# Design review: a nanobody against an AMP-binding enzyme

The target, an AMP-binding enzyme from Enterobacterales (possibly a single domain of it): MQIAKIYSLELENILSTYRGVREVAVIPTPSPVYGEEPVAFIVPDGQHHLTSEEILDWLKVKIARFKLPARIIFTRALPRTHNGKVSKQQLKTRLAESIITLSTEDKK

The starting nanobody (VHH): QVQLVESGGGLVQAGGSLRLSCAASGFLKNVILEAWYRQAPGKEREWVAAILPKKGKTKYADSVKGRFTISRDNAKNTVYLQMNSLKPEDTAVYYCYVMDEDNYWGQGTQVTVSA

Structure prediction before any mutation:
Amino acid sequence: MQIAKIYSLELENILSTYRGVREVAVIPTPSPVYGEEPVAFIVPDGQHHLTSEEILDWLKVKIARFKLPARIIFTRALPRTHNGKVSKQQLKTRLAESIITLSTEDKK
Amino acid sequence: QVQLVESGGGLVQAGGSLRLSCAASGFLKNVILEAWYRQAPGKEREWVAAILPKKGKTKYADSVKGRFTISRDNAKNTVYLQMNSLKPEDTAVYYCYVMDEDNYWGQGTQVTVSA
Repeated sequence: MQIAKIYSLELENILSTYRGVREVAVIPTPSPVYGEEPVAFIVPDGQHHLTSEEILDWLKVKIARFKLPARIIFTRALPRTHNGKVSKQQLKTRLAESIITLSTEDKK
Repeated sequence: QVQLVESGGGLVQAGGSLRLSCAASGFLKNVILEAWYRQAPGKEREWVAAILPKKGKTKYADSVKGRFTISRDNAKNTVYLQMNSLKPEDTAVYYCYVMDEDNYWGQGTQVTVSA
């Protein structure tokens, strides 16, 4: 069964409307277990309590299950290019390196 | 437009070896990660091996550790999967995957391992 195409912009547009989300970026990433999966990086506005569970429950009524982000990562800021735009390249690099590093740390 | 072309698949007896190649037919800028996936009949696609081309670091699924080796030829911009000690459970279509500014998939090459 082929992996469904990931719709990063659709997810970003929807997630940006959630109360307490200041910024969001969604990237597809390879998974050592599930093939390719969308990962959402969310910058909270700092005034609302945000949890991955609440956001995923809210998303389930809005989009198909296969479009749900497999992971939500909360961060203080998104990396940017010199032009001030969000750098998905740096986010992809961060995730790819994390995947490889986790393999070297699996003994813990 | 970039296209990935896998080659090197085929039929082999258990215990044998195959070497898969994946070549890009276009320009790839700032490649972040290259990987091999596989999909057996009736099963979901699964990750097999990955390499970070800039750092040369690799990672393997537990089921292939010690038997499979991912490598890359920077001059040819080609990634390889050396598969040794093949087992019938390795039978699958093998897909090349490249991550840069976009994500690219190859069309796949069949590997069949007979008992």

## The site

Residues are numbered sequentially along each chain, with no antibody scheme. All structures and effects here were computed, and none was confirmed by experiment.

The site had two parts. A target helix presented Q89, K92, T93, A96, E97 and I100, mixing charged groups with nonpolar surface. Beside it, a strand-and-loop segment carried P28, P30, P32, G35 and E36. The nanobody's CDR1 and CDR2 lay mainly along the helix, CDR3 spanned both parts, and framework residues Y37, W47 and W105 met the segment. Each design was made from the current lead, initially the starting nanobody, and compared with it.

## CDR1 and CDR2 along the helix

Design 1 combined L52G, Y97H and D100Y, and the modelled interaction got weaker. In CDR2, L52 had rested on the target's A96, E97 and I100. In CDR3, Y97 had lain against target P30 and hydrogen-bonded to E36, while D100 had made a backbone hydrogen bond to K92. Glycine removes the leucine's nonpolar surface, a plausible cost, but the variant had no reliable pose and the mutations could not be separated.

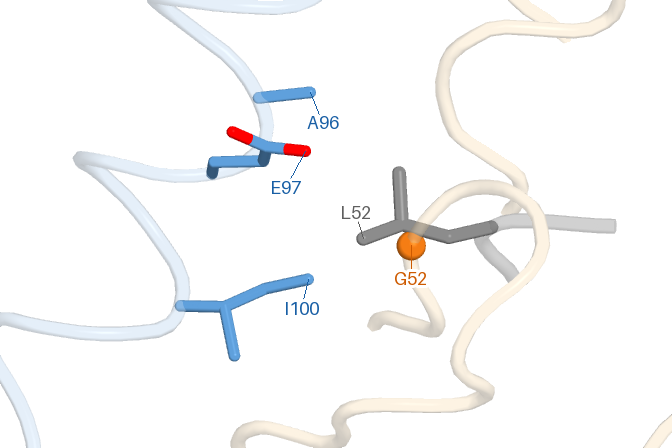
L52G beside target A96, E97 and I100, with the old side chain gray, the new one orange and target residues blue. Only one of the repeated predictions is pictured each time, with dashes for its possible hydrogen bonds; the text goes by what most predictions agree on, which may be fewer bonds.

Design 2, with I32V and L52M, left the modelled interaction essentially unchanged. In CDR1, I32 had touched the target's Q89, K92 and T93. The shorter valine reached only T93, although the binder's N30 now leaned on Q89. Methionine kept the contacts of L52, as might be expected of another flexible, nonpolar side chain. The lead stayed as it was.

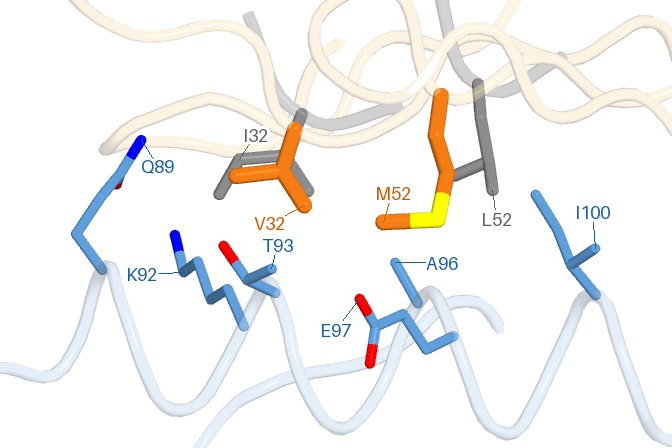
L52M and I32V with target Q89, K92, T93, A96, E97 and I100.

L33I and T58H, in design 3, were expected to reduce affinity. CDR1's L33 had sat against the target's P30 and A96, whereas CDR2's T58 had only grazed I100. Isoleucine branches closer to the backbone than leucine and may have fitted less well, but without a dependable pose, histidine remained an equally possible cause.

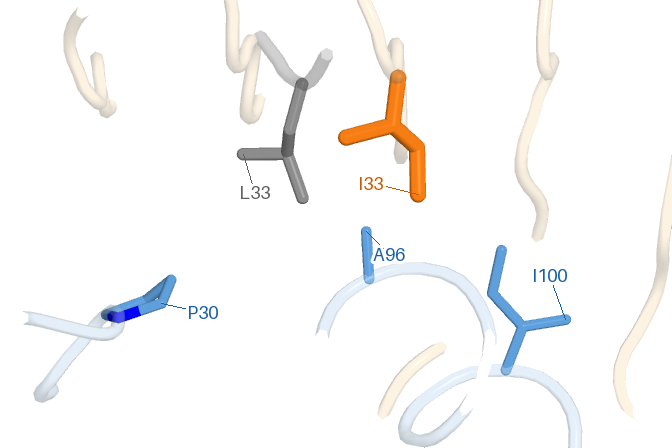
L33I with target P30, A96 and I100.

Design 4 paired I32R with D102N and weakened the modelled interaction. Arginine put a positive charge where isoleucine had touched the target's K92, and asparagine removed a CDR3 negative charge at the fringe of the same lysine. Both could be electrostatically unfavorable, though no trustworthy pose emerged to show it.

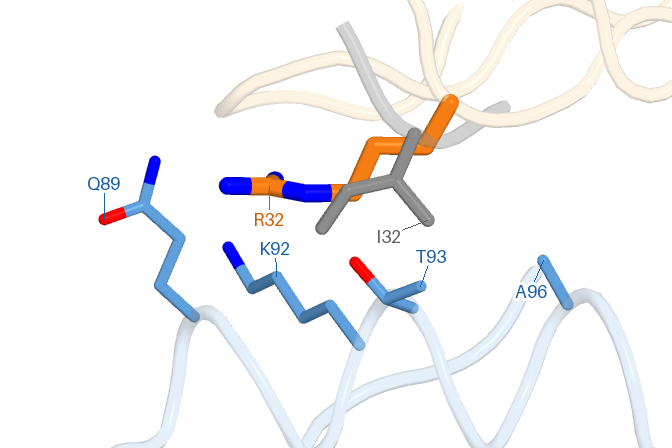
I32R with target Q89, K92, T93 and A96.

With N30Y and L33T, design 5 was expected to lower affinity. The binder's N30 had made a backbone hydrogen bond to target Q89, which tyrosine could in principle retain. Threonine offered less nonpolar surface than leucine to the target's P30 and A96, a possible liability. The placement of this variant was uncertain.

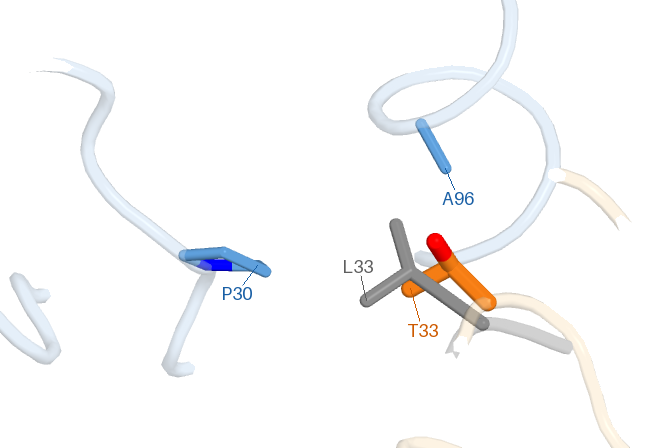
L33T with target P30 and A96.

## CDR3 and the surrounding contacts

Design 6 carried L52M and Y97K, and its modelled interaction was weaker, with no reliable pose. Because L52M had been tolerated in design 2, lysine was the likelier cause. It might have paired with the target's E36, but it also replaced the ring lying against P30 with a charged chain.

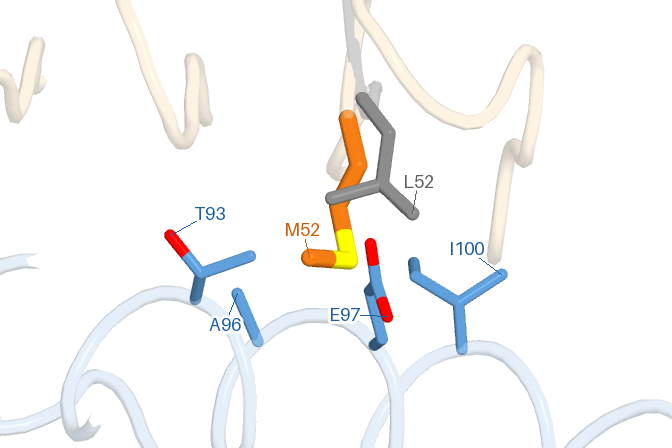
L52M, laid onto the earlier design's pose, with target T93, A96, E97 and I100.

L33I, K59L and Y97W together were expected to reduce affinity in design 7. CDR2's K59 had lain along the target's I100 and S103, and leucine kept hydrocarbon there while giving up reach and charge. Tryptophan added bulk where tyrosine had met target P30 and E36. The model could not settle on where this variant sat.

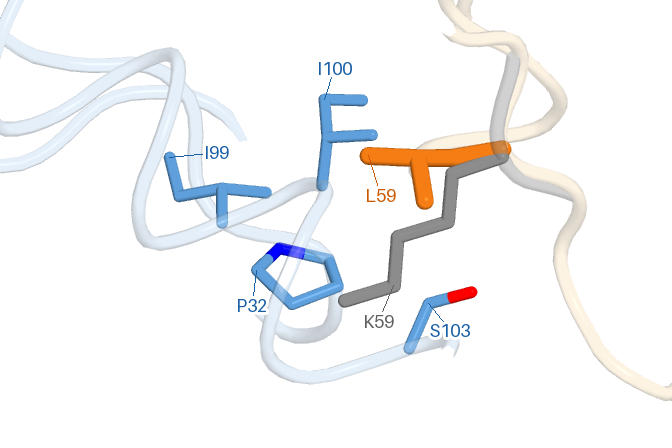
K59L, laid onto the earlier design's pose, with target P32, I99, I100 and S103.

Design 8 used only L33I and K59L, and the modelled interaction again got weaker, with an uncertain pose. Tryptophan was therefore not needed for a loss. L33I was common to designs 3, 7 and 8, which cast suspicion on it, but it was never tested alone.

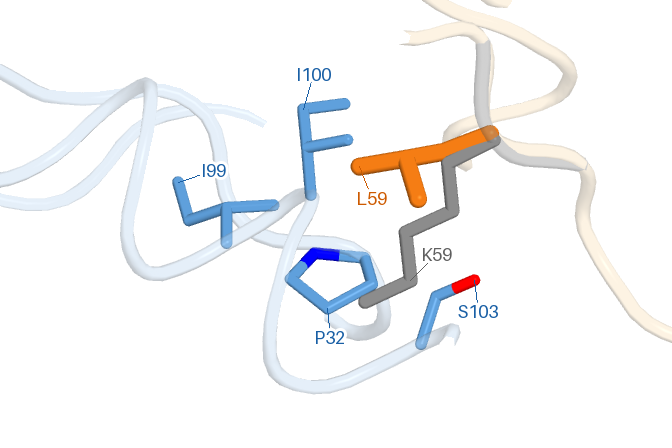
K59L from design 8, laid onto the earlier design's pose, with target P32, I99, I100 and S103.

Design 9 changed CDR3 through Y97S, D100N and N103Y, which were expected to reduce affinity. The binder's N103 had hydrogen-bonded to the target's E36 and K92. Its compact amide can both donate and accept, a geometry that tyrosine would struggle to copy, and serine at 97 offered little to cover target P30. These remained inferences, as no pose was dependable.

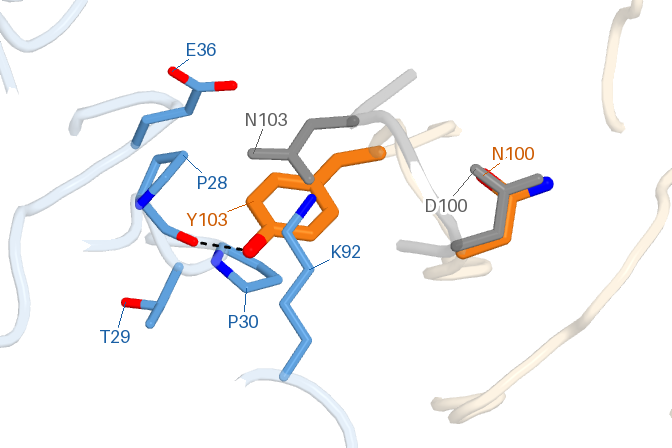
N103Y and D100N with target P28, T29, P30, E36 and K92.

The modelled interaction of design 10, bearing L52D and N103E, got weaker. Each mutation brought a negative charge toward a target glutamate: position 52 near E97, and position 103 near E36. Repulsion and the loss of leucine's packing were plausible reasons, with no firm pose to confirm them.

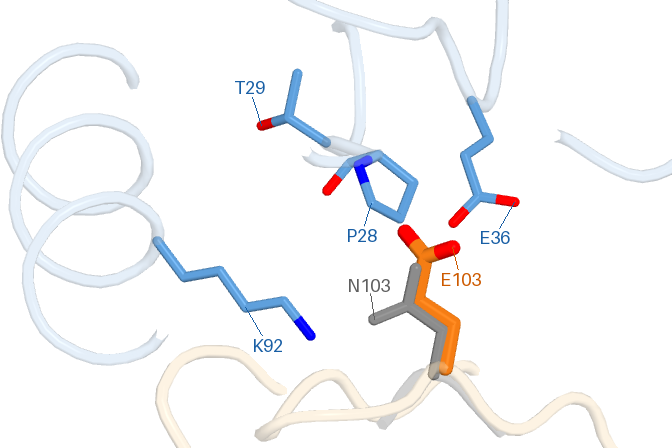
N103E, laid onto the earlier design's pose, with target P28, T29, E36 and K92.

Design 11 combined L33G with N103Y and was also expected to reduce affinity. Glycine removed the side chain that had met target P30 and A96, while tyrosine again displaced the amide serving E36 and K92. Either could explain the loss, and the binding position was unresolved.

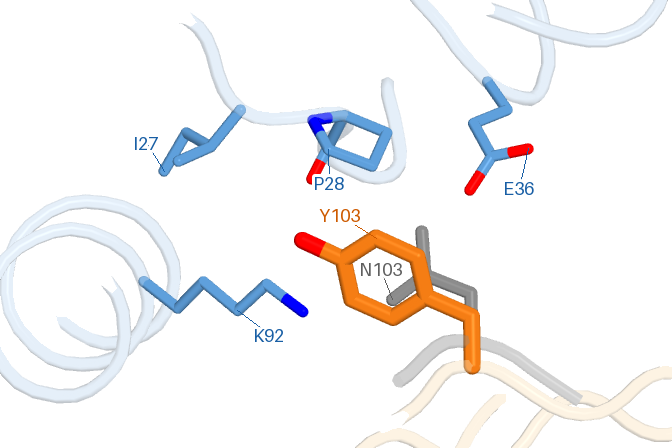
N103Y, laid onto the earlier design's pose, with target I27, P28, E36 and K92.

## The CDR2 edge and the surface around K92

Design 12 introduced T58S and D100A, and the modelled interaction got stronger. Serine gave up threonine's marginal contact with target I100. Alanine preserved the backbone hydrogen bond to target K92, so that bond did not need the aspartate side chain. The contacts did not explain the gain. Both mutations were carried forward in the new lead.

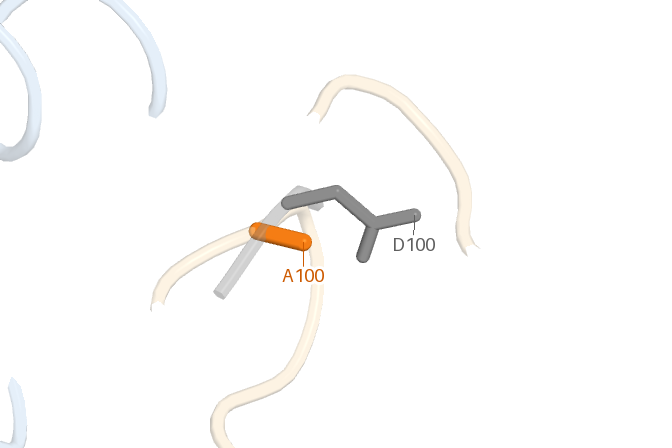
D100A, with no target residue close enough to be drawn.

L33M and M99F, added in design 13, were expected to enhance affinity. In the lead, the binder's L33 had touched target A96, and CDR3's M99 had touched K92. The pose shifted, with M33 reaching target I99 and the F99 ring covering both K92 and A96. The binder's D102 gained a salt bridge with K5 and N103 a hydrogen bond to E36, while L52 lost contact with A96 and E97. A ring suits the hydrocarbon stem of lysine and the methyl of alanine, but neither mutation could be credited alone. This design became the current lead.

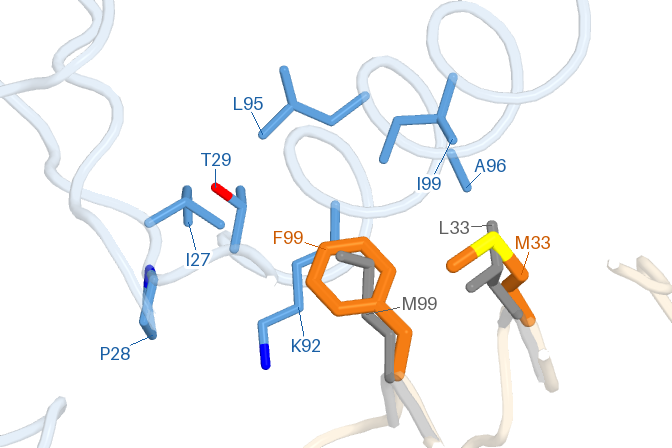
M99F and L33M with target I27, P28, T29, K92, L95, A96 and I99.

Design 14 made K55N and D102P, and the modelled interaction weakened. CDR2's K55 had formed a salt bridge with target E97, as D102 had with K5, and neither replacement kept a stable contact. The pose moved, costing the binder's E101 its backbone hydrogen bond to K92 and W105 its bond to the G35 backbone. Lost charge pairing probably contributed, and proline may also have constrained CDR3.

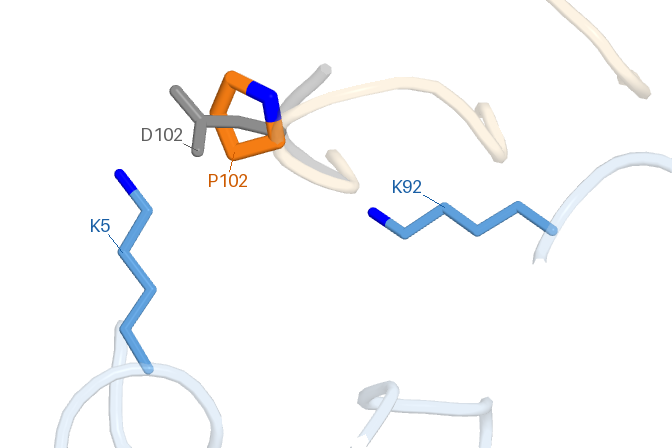
D102P with target K5 and K92.

## CDR3 against the strand near P30

Y97F and F99Y moved a hydroxyl between CDR3 rings in design 15, and were expected to reduce affinity. F97 still lay on target P30 but could not hydrogen-bond to E36. Y99 retained the contacts with K92 and A96 and added a hydrogen bond to the P28 backbone, while the binder's W105 switched its hydrogen bond from G35 to E36. The new bonds brought no net benefit, perhaps because burying a hydroxyl has its own cost.

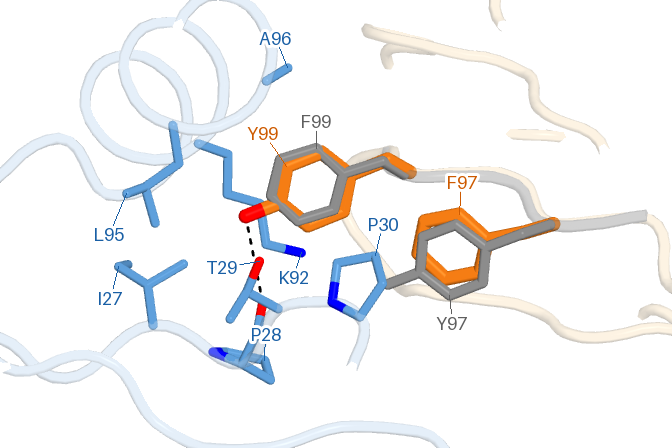
F99Y and Y97F with target I27, P28, T29, P30, K92, L95 and A96.

Design 16 brought together P53A, K57R and Y97Q, and the modelled interaction got stronger. In CDR2, position 53 made no lasting target contact before or after, but R57 reached target I100 where lysine had not. Q97 kept the contact with P30 without bonding to E36, so neither the ring nor that bond was indispensable.

As the pose shifted, the binder's L52 regained A96 and E97, and Y37 moved from target P30 to P32. The binder's W105 left P30, and N103 lost its hydrogen bond to K92. Fuller coverage of the helix may explain the gain, though no mutation was isolated. All three passed into the current lead.

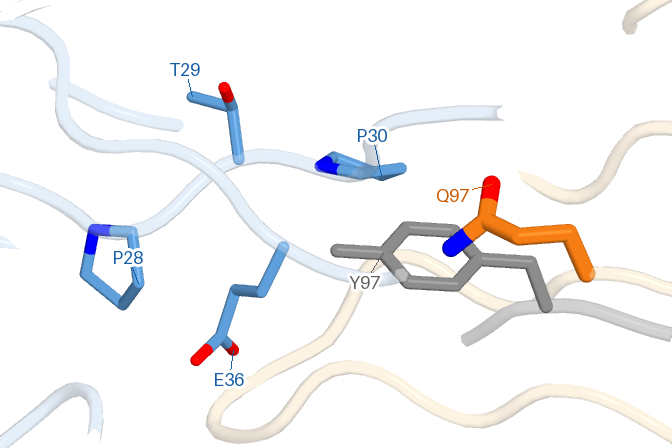
Y97Q with target P28, T29, P30 and E36.

Design 17, with L52E and F99H, was expected to reduce affinity sharply. Glutamate replaced the leucine on target A96, E97 and I100, putting like charges close together. Histidine put a smaller, more polar ring where phenylalanine had covered P30, K92 and A96. Both probably suited these surfaces poorly, but the variant had no credible pose.

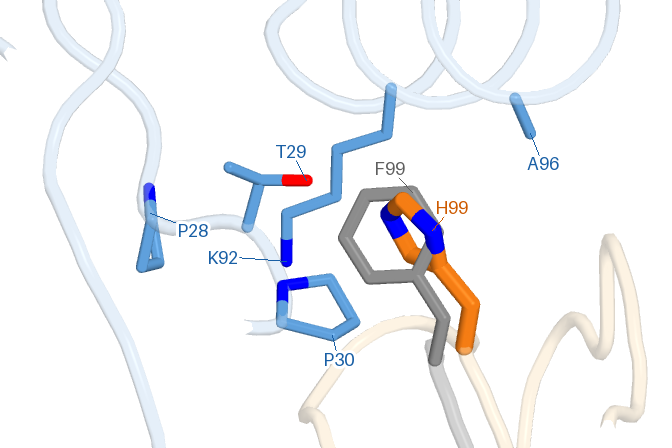
F99H with target P28, T29, P30, K92 and A96.

F99W and A100Y made the modelled interaction of design 18 much weaker. Tryptophan kept phenylalanine's contacts and extended to target I27 and T29, but Y100 only brushed K92, without alanine's backbone hydrogen bond. The binder's N103 lost a hydrogen bond to the P28 backbone, N30 and W105 stopped resting on Q89 and G35 respectively, and D102 came close to the like-charged E36. The added bulk seemed to disturb the surrounding interface.

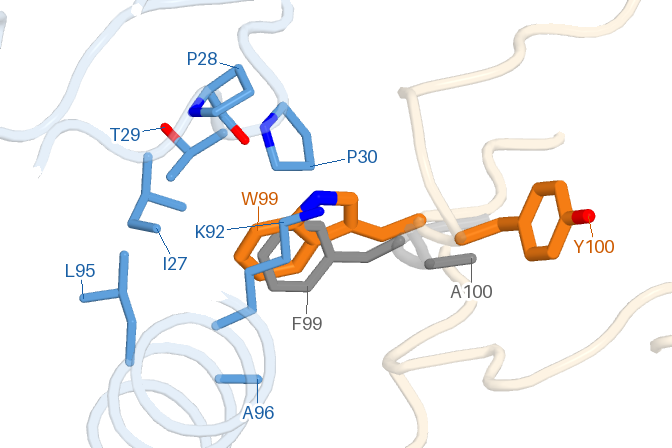
F99W and A100Y with target I27, P28, T29, P30, K92, L95 and A96.

## The resulting complex

Design 16 was the best overall, carrying L33M, P53A, K57R, T58S, Y97Q, M99F and D100A. Its modelled interaction was much stronger than that of the starting nanobody, although the interface was predicted with only moderate confidence.

Its sequence: QVQLVESGGGLVQAGGSLRLSCAASGFLKNVIMEAWYRQAPGKEREWVAAILAKKGRSKYADSVKGRFTISRDNAKNTVYLQMNSLKPEDTAVYYCQVFAEDNYWGQGTQVTVSA

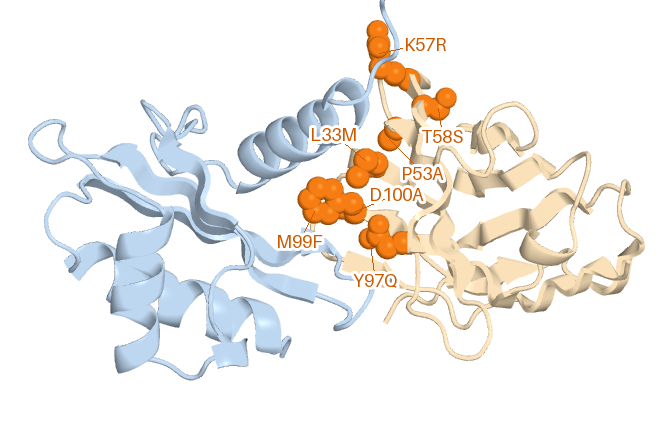
The whole final complex, with the target pale blue, the binder pale orange and side chains that differ from the start as orange spheres.

## What the target wants from a binder

The predictions favored nonpolar cover for the target's P30, K92 stem, A96 and I100. On the binder, that meant phenylalanine at 99, methionine at 33 and leucine at 52, where methionine also appeared tolerable. R57 and K59 added long side chains against target I100. Glutamine at 97 sufficed against P30, while I32 met Q89 and K92, and framework Y37, R45 and W105 surrounded P32.

The favored polar contacts were a salt bridge from binder K55 to target E97, hydrogen bonds from a compact N103 to E36 and the P28 backbone, and backbone bonds from positions 100 and 101 to K92. A small residue such as alanine suited position 100.

The predictions argued against designs with glycine or an acid at 52, glycine or a beta-branched residue at 33, a more polar or larger ring at 99, tyrosine at 100 or 103, or glutamate at 103. Because every design changed several residues at once, these preferences were firmer for the combinations than for any single mutation.